# Fitting a helical minibinder to a DUF2203 protein

The surface covered by the binder combined helices, strands and loops, with hydrophobic side chains and exposed backbone lying among charged residues. It belonged to a DUF2203 domain-containing protein from Actinomycetes.

Target sequence: MERIFTLDEARALLPAVMREAAELIAARADLAEIDFERRTGGRSELGGLPELKGLQARIEEILSGWSEQGIEVKGIAPVLVDFPSLLDGVSVRLCWIEGERELGWYHRTELGFAGRRPL

Starting binder sequence: GVLRFLLKLNREMIKDLLTPEQFEEFMRIVEEAPTDEEIYEKAKDLFERIGNPMALRVLETAAQ

The two are predicted to dock like this:
Amino acid sequence: MERIFTLDEARALLPAVMREAAELIAARADLAEIDFERRTGGRSELGGLPELKGLQARIEEILSGWSEQGIEVKGIAPVLVDFPSLLDGVSVRLCWIEGERELGWYHRTELGFAGRRPL
Amino acid sequence: GVLRFLLKLNREMIKDLLTPEQFEEFMRIVEEAPTDEEIYEKAKDLFERIGNPMALRVLETAAQ
């Protein structure tokens, strides 16, 4: 069953989500660096395949934690998460994209993030 | 590889940018192409043929 967040509930969770997203972004950057060095014949100080798999597992762990809270993940490059909600009886997603400093946007569930509007 | 991993986890964002038929082709590329290089080239070709600059930006972000 889909959890429905009020705006206040989603905003209360956002600081933790932002901290977790920062960890994800750092892991994503490490993946990119390992992958780049492997493709160009270099050595990565960050390691090889075991470290790459560990980074992927950490990203999946973060996503699983968000999912367990009822937070929907739309993507991770860039990080985009949605909080299912109701505004004036209309099904919406309160949405946050990495780099935004607050939960200030929503879209109708049917439209996706392309239909984003300010709160 | 890494690109395949990232694109699979971006699938809902990409789905929002495409028609259902286009999304099926995209997912077939991501799941079936043998290498990240081939994934990138085929996905780029698809998004250029469609003329979808937002999908191209999402692809380029994941490929970096």
């Amino acid at each position: 069953m889909e959890r429905i967040f009020t705006l206040d509930e989603a905003r209360a969770l956002l600081p933790a989500v932002m901290r977790e997203a920062a960890e994800l972004i750092a892991a994503r950057a490490d993946l990119a660096e390992i992958d780049f060095e492997r493709r160009t014949g270099g050595r990565s100080e960050l390691g090889g395949l075991p470290e790459l798999k560990g980074l992927q597992a950490r990203i999946e762990e973060i996503l699983s934690g968000w999912s367990e809270q009822g937070i929907e993940v739309k993507g991770i490059a860039p990080v985009l998460v949605d909080f299912p909600s109701l505004l004036d009886g209309v099904s919406v997603r309160l949405c946050w994209i990495e780099g935004e400093r607050e939960l200030g946007w929503y879209h109708r569930t049917e439209l996706g993030f392309a239909g984003r509007r300010p709160l | 590889g890494v690109l395949r991993f990232l694109l699979k986890l971006n699938r809902e964002m990409i789905k929002d940018l495409l028609t259902p038929e286009q999304f099926e082709e995209f997912m077939r590329i991501v799941e079936e192409a043998p290498t990240d290089e081939e994934i990138y080239e085929k996905a780029k070709d698809l998004f250029e043929r469609i003329g979808n600059p937002m999908a191209l930006r999402v692809l380029e972000t994941a490929a970096q």

The 64-residue binder laid its first helix across this surface, from target Leu52, past Ile76 and Lys74, to Phe113. Its fourth helix reached target Ala77. All structures and binding effects described here were computed rather than measured.

Each design was made from, and compared with, the best one so far, called the reference. Residues belong to the binder unless identified as the target's.

## 1. Val2 to Ile, Met13 to Trp, Ala62 to Val

When these swaps were introduced into the starting binder, predicted binding was greatly weakened, and no reliable binding arrangement emerged. Met13 had nestled against target Pro78, Leu80 and Phe113. Tryptophan may have been too bulky there, although its effect was not isolated.

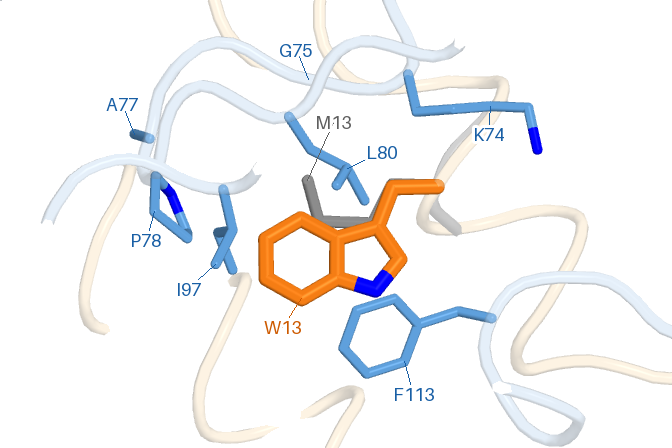
Met13 to Trp near target Pro78, Leu80 and Phe113, with the old side chain gray, the new one orange and target residues blue. These views use one predicted model apiece and draw its polar contacts as dashes; the text follows the consensus of the predictions, so the two can differ.

## 2. Asn10 to Ser

Predicted binding by the Ser10 variant far surpassed that of the starting binder, making it the reference. Serine kept asparagine's hydrogen bonds to the backbone of target Ile76 and Ala77 but no longer pressed against Ala77. Meanwhile, Leu6 gained contact with target Arg28, and Met13 lost contact with target Gly75. The shorter side chain may have satisfied the loop's backbone while letting the helix settle more comfortably.

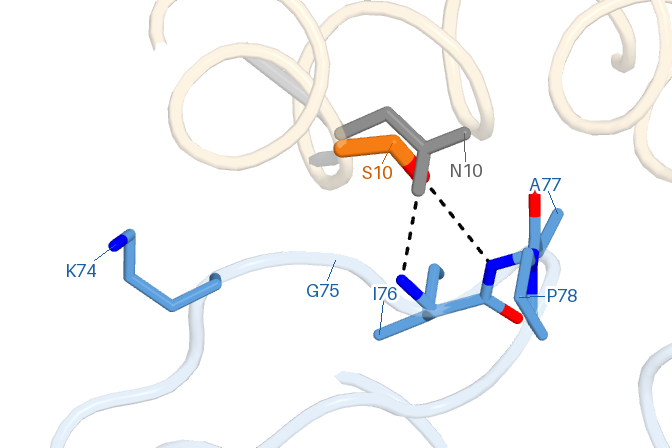
Asn10 to Ser beside target Ile76 and Ala77.

## 3. Phe5 to Leu, Ser10 to Asn

This pair was predicted to impair binding severely, leaving the binder without a dependable placement. Besides undoing the previous gain, it removed a ring that had rested on target Leu31, Gln56, Ile59 and Glu60. Leucine may have covered that patch less fully.

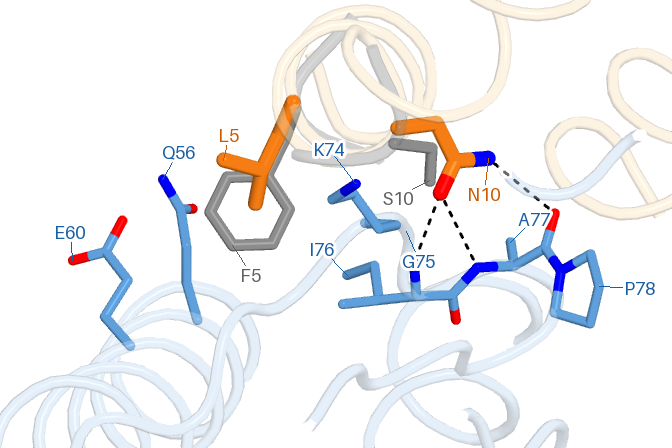
Phe5 to Leu and Ser10 to Asn, with target Gln56, Glu60, Ile76 and Ala77.

## 4. Met13 to Phe, Thr61 to Tyr

When both swaps entered the reference, predicted binding improved, and they were carried forward. Phe13 retained the backbone hydrogen bond to target Lys74 and the contacts with target Pro78 and Leu80, while also engaging target Phe113. Tyr61 still lay against target Ala77 and Pro78 but added hydrogen bonds to target Arg28 and Glu98. Either the aromatic packing or tyrosine's longer polar reach could have supplied the gain.

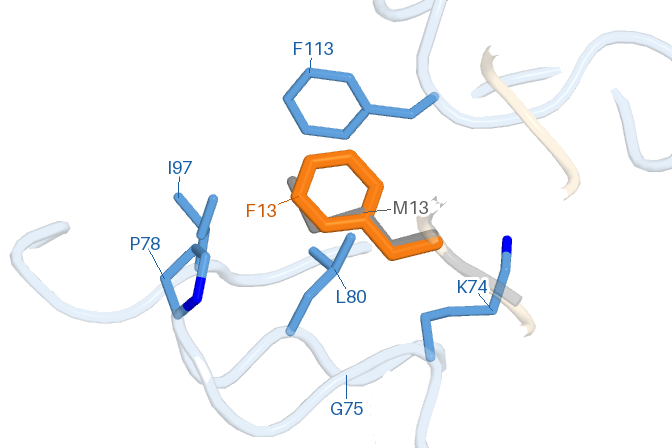
Met13 to Phe among target Lys74, Pro78, Leu80 and Phe113.

## 5. Leu6 to Ile, Asp16 to Glu, Val58 to Leu

Computed binding by this variant surpassed that of the reference, which it replaced. Glu16 preserved the salt bridge to target Lys74 and the hydrogen bond to the backbone of target Phe113. Its longer chain also leaned on that lysine, perhaps outweighing a close approach to the like-charged target Asp82.

Ile6 held target Ile76 but lost Arg28, Leu58 only grazed the target, and Ser10 lost its bond to target Ala77. No single swap could be credited.

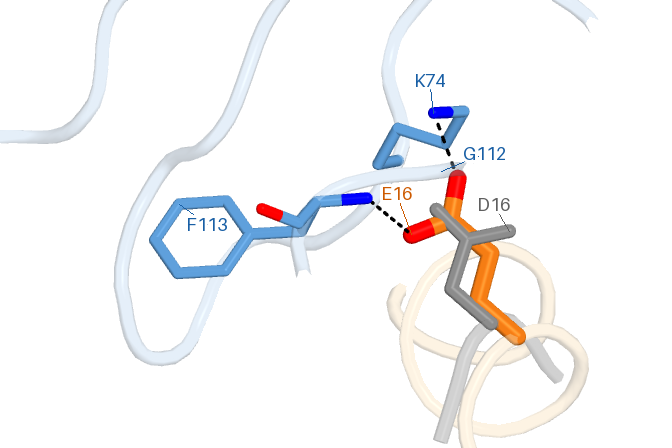
Asp16 to Glu beside target Lys74, Gly112 and Phe113.

## 6. Ser10 to Phe, Glu12 to Trp

These swaps were predicted to impair binding sharply, and no convincing complex formed. Phenylalanine lacked the hydroxyl with which Ser10 had bonded to the backbone of target Ile76. Either new ring might also have crowded the target, since Glu12 had already sat against its Lys74.

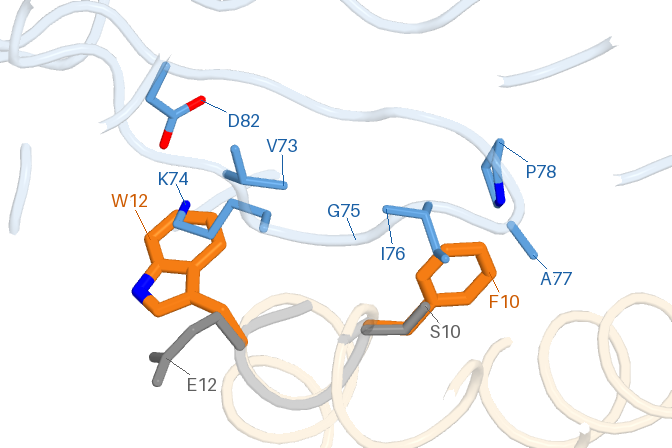
Ser10 to Phe and Glu12 to Trp, overlaid on the reference pose near target Lys74 and Ile76.

## 7. Glu12 to His, Ala62 to Glu

With this pair introduced, modelled binding was much weaker. His12 still touched target Lys74 but lost the backbone hydrogen bond and the complementary negative charge. Glu62 pressed on target Ala77, Phe13 left target Pro78, and Tyr61 lost its bond to target Arg28, suggesting that the binder had shifted.

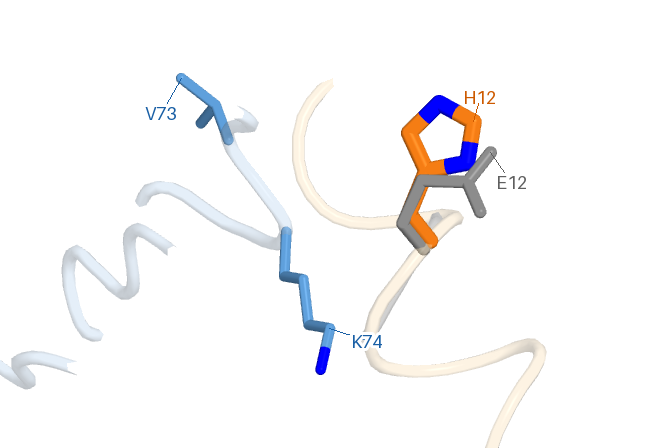
Glu12 to His beside target Val73 and Lys74.

## 8. Arg11 to Ala, Ala62 to Ile

Predicted binding by this variant trailed far behind the reference. Both positions only brushed the target before and after, yet Phe13 and Tyr61 lost the same contacts as in design 7. Both designs enlarged Ala62, which may have disturbed the fit, but the contacts did not explain so large a drop.

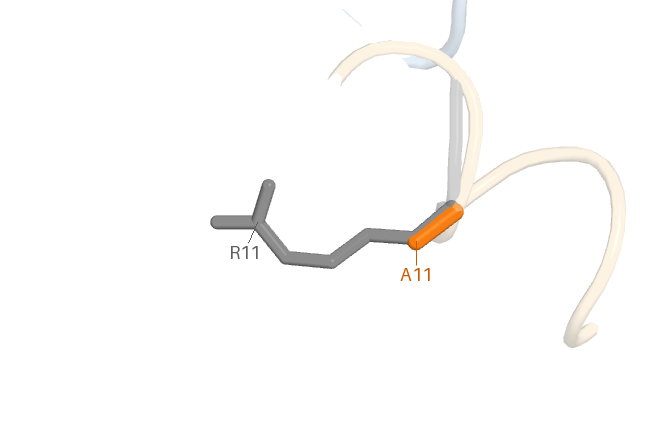
Arg11 to Ala, with no target residue close enough to be drawn.

## 9. Phe5 to His, Arg11 to Trp, Phe13 to Tyr

Together, these swaps were expected to impair binding greatly. His5 formed a hydrogen bond to target Glu60 but abandoned target Leu31 and Ile59. Tyr13 kept phenylalanine's contacts, Trp11 remained peripheral, and Glu12 lost its backbone bond. Reduced hydrophobic packing at position 5 seemed the likeliest cause.

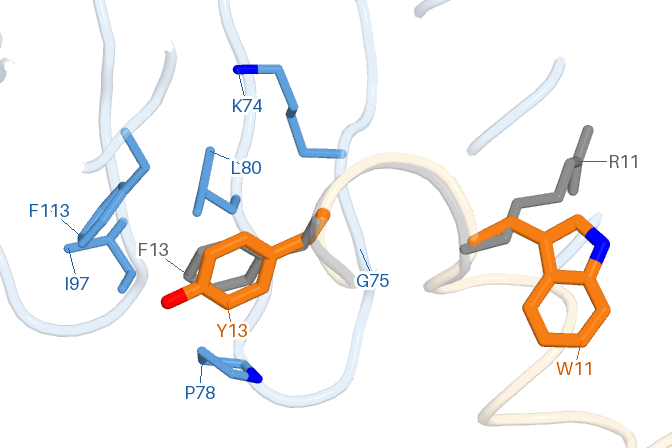
Phe13 to Tyr and Arg11 to Trp, with target Lys74, Leu80 and Phe113.

## 10. Arg11 to Leu, Phe13 to Pro, Glu16 to Met

When these swaps were made, predicted binding fell steeply, and the binder could not be placed reliably. Proline removed the ring at position 13 and may have distorted the helix, while methionine could not reproduce the salt bridge to target Lys74.

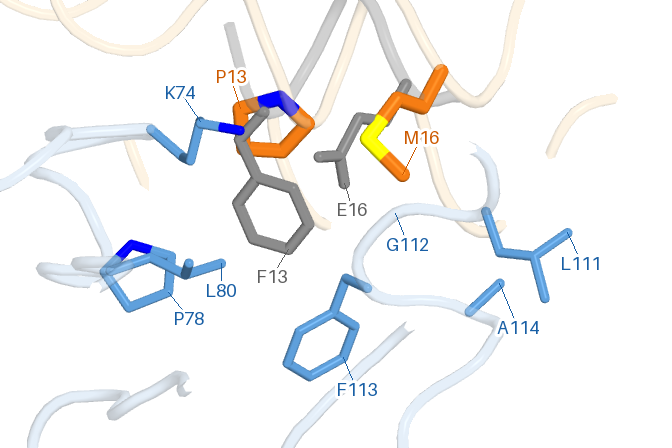
Phe13 to Pro and Glu16 to Met near target Lys74, Leu80 and Phe113.

## 11. Leu9 to Val, Arg11 to Gln

Modelled binding by this variant trailed that of the reference. Val9 still met target Leu63 and Ile76, and Gln11 stayed marginal, but Glu12 lost its backbone bond. Valine, shorter and less suited to helices than leucine, may have made the same contacts less well.

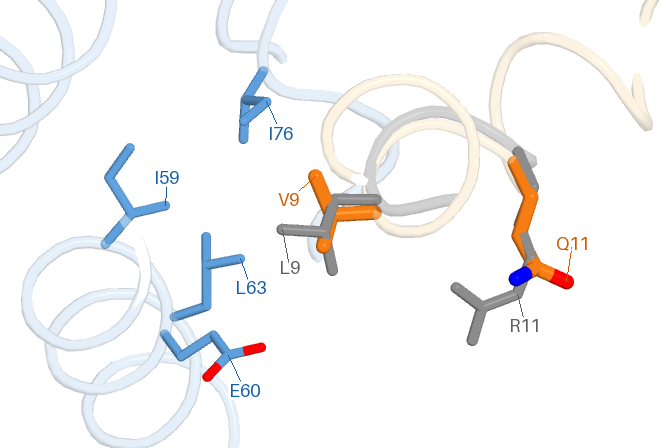
Leu9 to Val and Arg11 to Gln, with target Leu63 and Ile76.

## 12. Phe13 to Val, Leu58 to Phe

This pair made little predicted difference to binding and was not kept. Val13 no longer reached target Pro78, whereas Phe58 now lay against target Pro78, Leu80 and Phe113. A ring supplied by the fourth helix may have compensated for the one removed from the first.

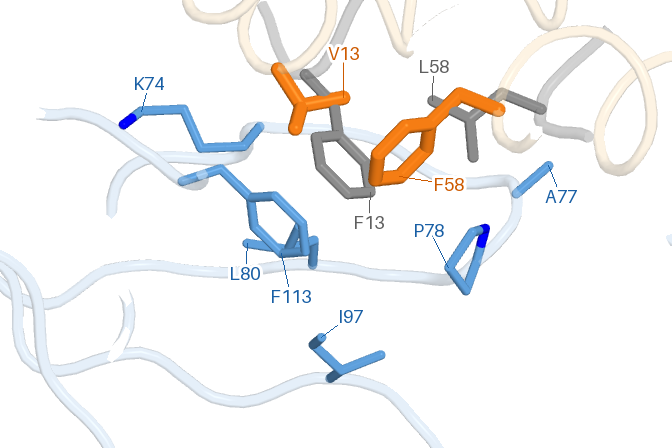
Phe13 to Val and Leu58 to Phe around target Pro78, Leu80 and Phe113.

## 13. Phe13 to Met, Tyr61 to Lys

With these swaps introduced, computed binding was essentially unchanged, and the reference stood. Met13 traded target Phe113 for Gly75. Lys61 kept contact with target Ala77 and Pro78 but lost tyrosine's hydrogen bonds and brought positive charge near target Arg28. The contacts did not reveal why this cost so little.

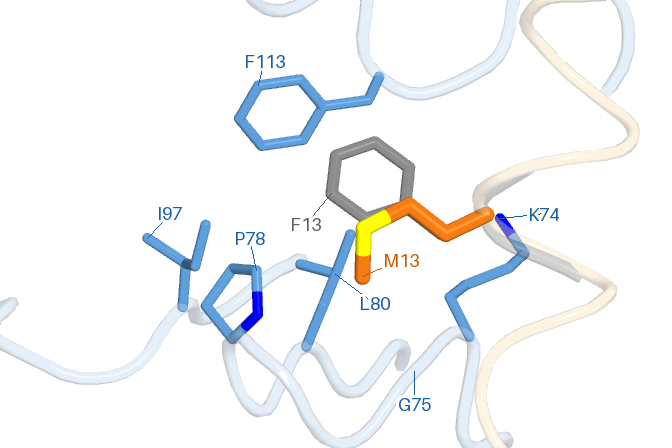
Phe13 to Met among target Gly75, Pro78, Leu80 and Phe113.

## 14. Phe5 to Asn

Predicted binding by the Asn5 variant fell far short of the reference. The small polar side chain lost target Leu31 and Ile59 and merely skimmed target Gln56 and Glu60. As a lone swap, it gave the clearest evidence that this patch favored a large hydrophobic partner.

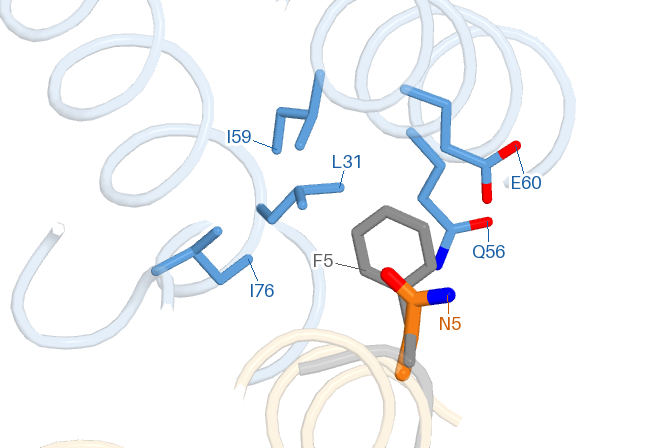
Phe5 to Asn facing target Leu31, Gln56, Ile59 and Glu60.

## 15. Phe5 to Leu, Glu16 to Leu, Tyr61 to Ile

These swaps were predicted to impair binding heavily, with no trustworthy arrangement remaining. They removed the Phe5 ring, the salt bridge to target Lys74 and the hydroxyl that had bonded to target Arg28 and Glu98. The individual costs could not be separated.

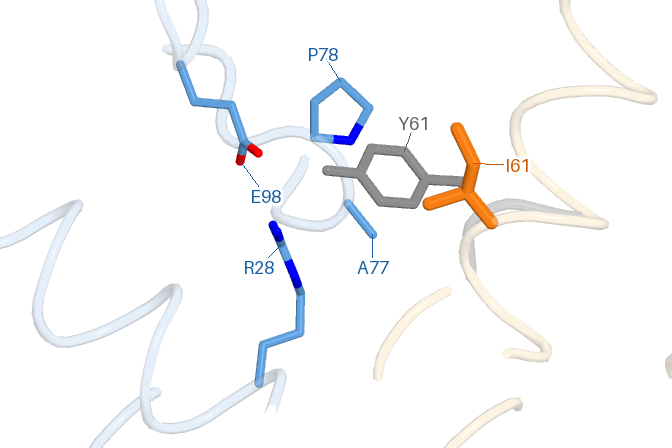
Tyr61 to Ile, overlaid on the reference pose near target Arg28, Pro78 and Glu98.

## 16. Lys8 to His

When histidine replaced Lys8, predicted binding stayed about the same, and the swap was not retained. Neither side chain made a lasting contact with the target, which probably explained the tolerance.

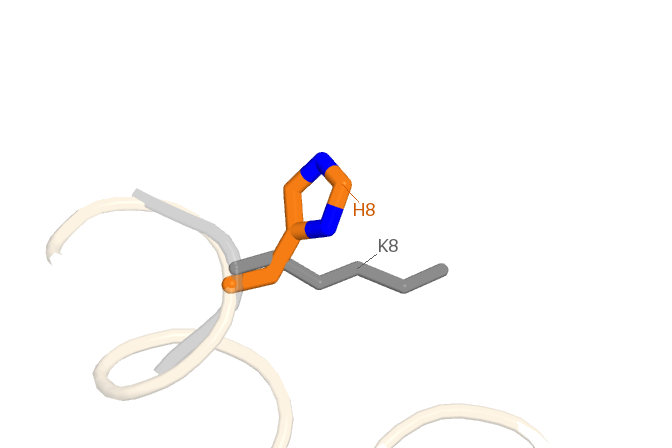
Lys8 to His, with no target residue near enough to be shown.

## 17. Leu9 to His

Computed binding by the His9 variant resembled that of the reference, which stayed in place. Histidine maintained contact with target Leu63 and Ile76 and added a hydrogen bond to target Glu60, while Phe13 lost target Pro78. The new bond may only have offset that loss and the cost of partly burying a polar ring.

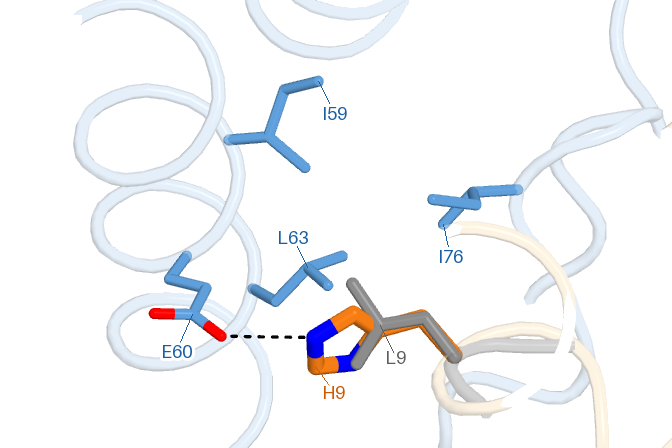
Leu9 to His beside target Glu60, Leu63 and Ile76.

## 18. Leu9 to Tyr, Tyr61 to Lys, Ala62 to Ile

This combination was predicted to impair binding. Tyr9 made the same contacts as His9 had, but Lys61 had no stable hold on the target, and Phe13 again left target Pro78. Since Lys61 had stayed in contact in design 13, added bulk at position 9 or 62 may have displaced it.

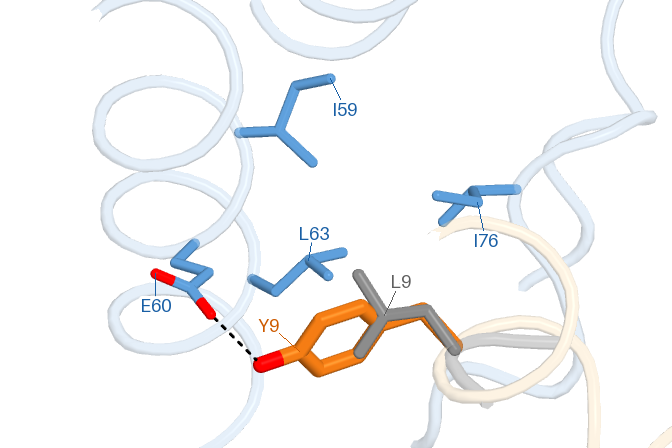
Leu9 to Tyr beside target Glu60, Leu63 and Ile76.

## What the target favored

Design 5 was the best overall, with predicted binding far better than at the start. It carried Leu6 to Ile, Asn10 to Ser, Met13 to Phe, Asp16 to Glu, Val58 to Leu and Thr61 to Tyr.

Final binder sequence: GVLRFILKLSREFIKELLTPEQFEEFMRIVEEAPTDEEIYEKAKDLFERIGNPMALRLLEYAAQ

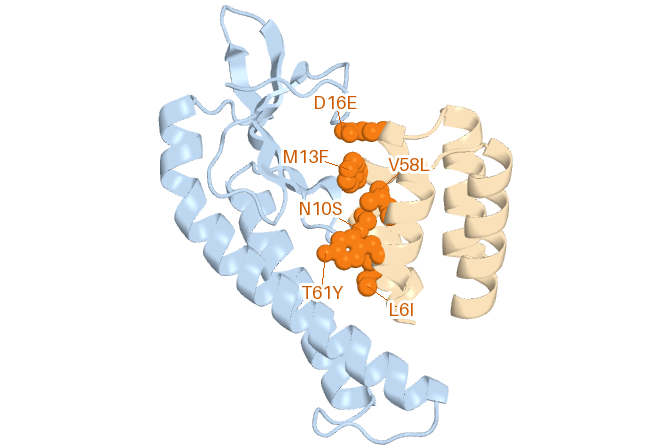
The final complex, with the target pale blue, the binder pale orange and side chains that differ from the start as orange spheres.

The predictions favored a hydrophobic face on the first helix: Phe5 over target Leu31 and Ile59, Ile6 and Leu9 around target Ile76, and Phe13 against target Pro78, Leu80 and Phe113. Position 9 also accepted histidine, and position 13 accepted methionine or valine alongside other swaps. Among polar residues, a small hydrogen-bonding serine at position 10 had the clearest support. The best design also placed Glu12 and Glu16 by target Lys74, and Tyr61 within reach of target Arg28 and Glu98, although that tyrosine was not indispensable.

The predictions argued most directly against a small polar residue at position 5 and asparagine at position 10. Evidence from combined swaps also discouraged other replacements of Phe5, rings at positions 10 and 12, tryptophan or proline at 13, loss of the acid at 16, and enlargement of Ala62.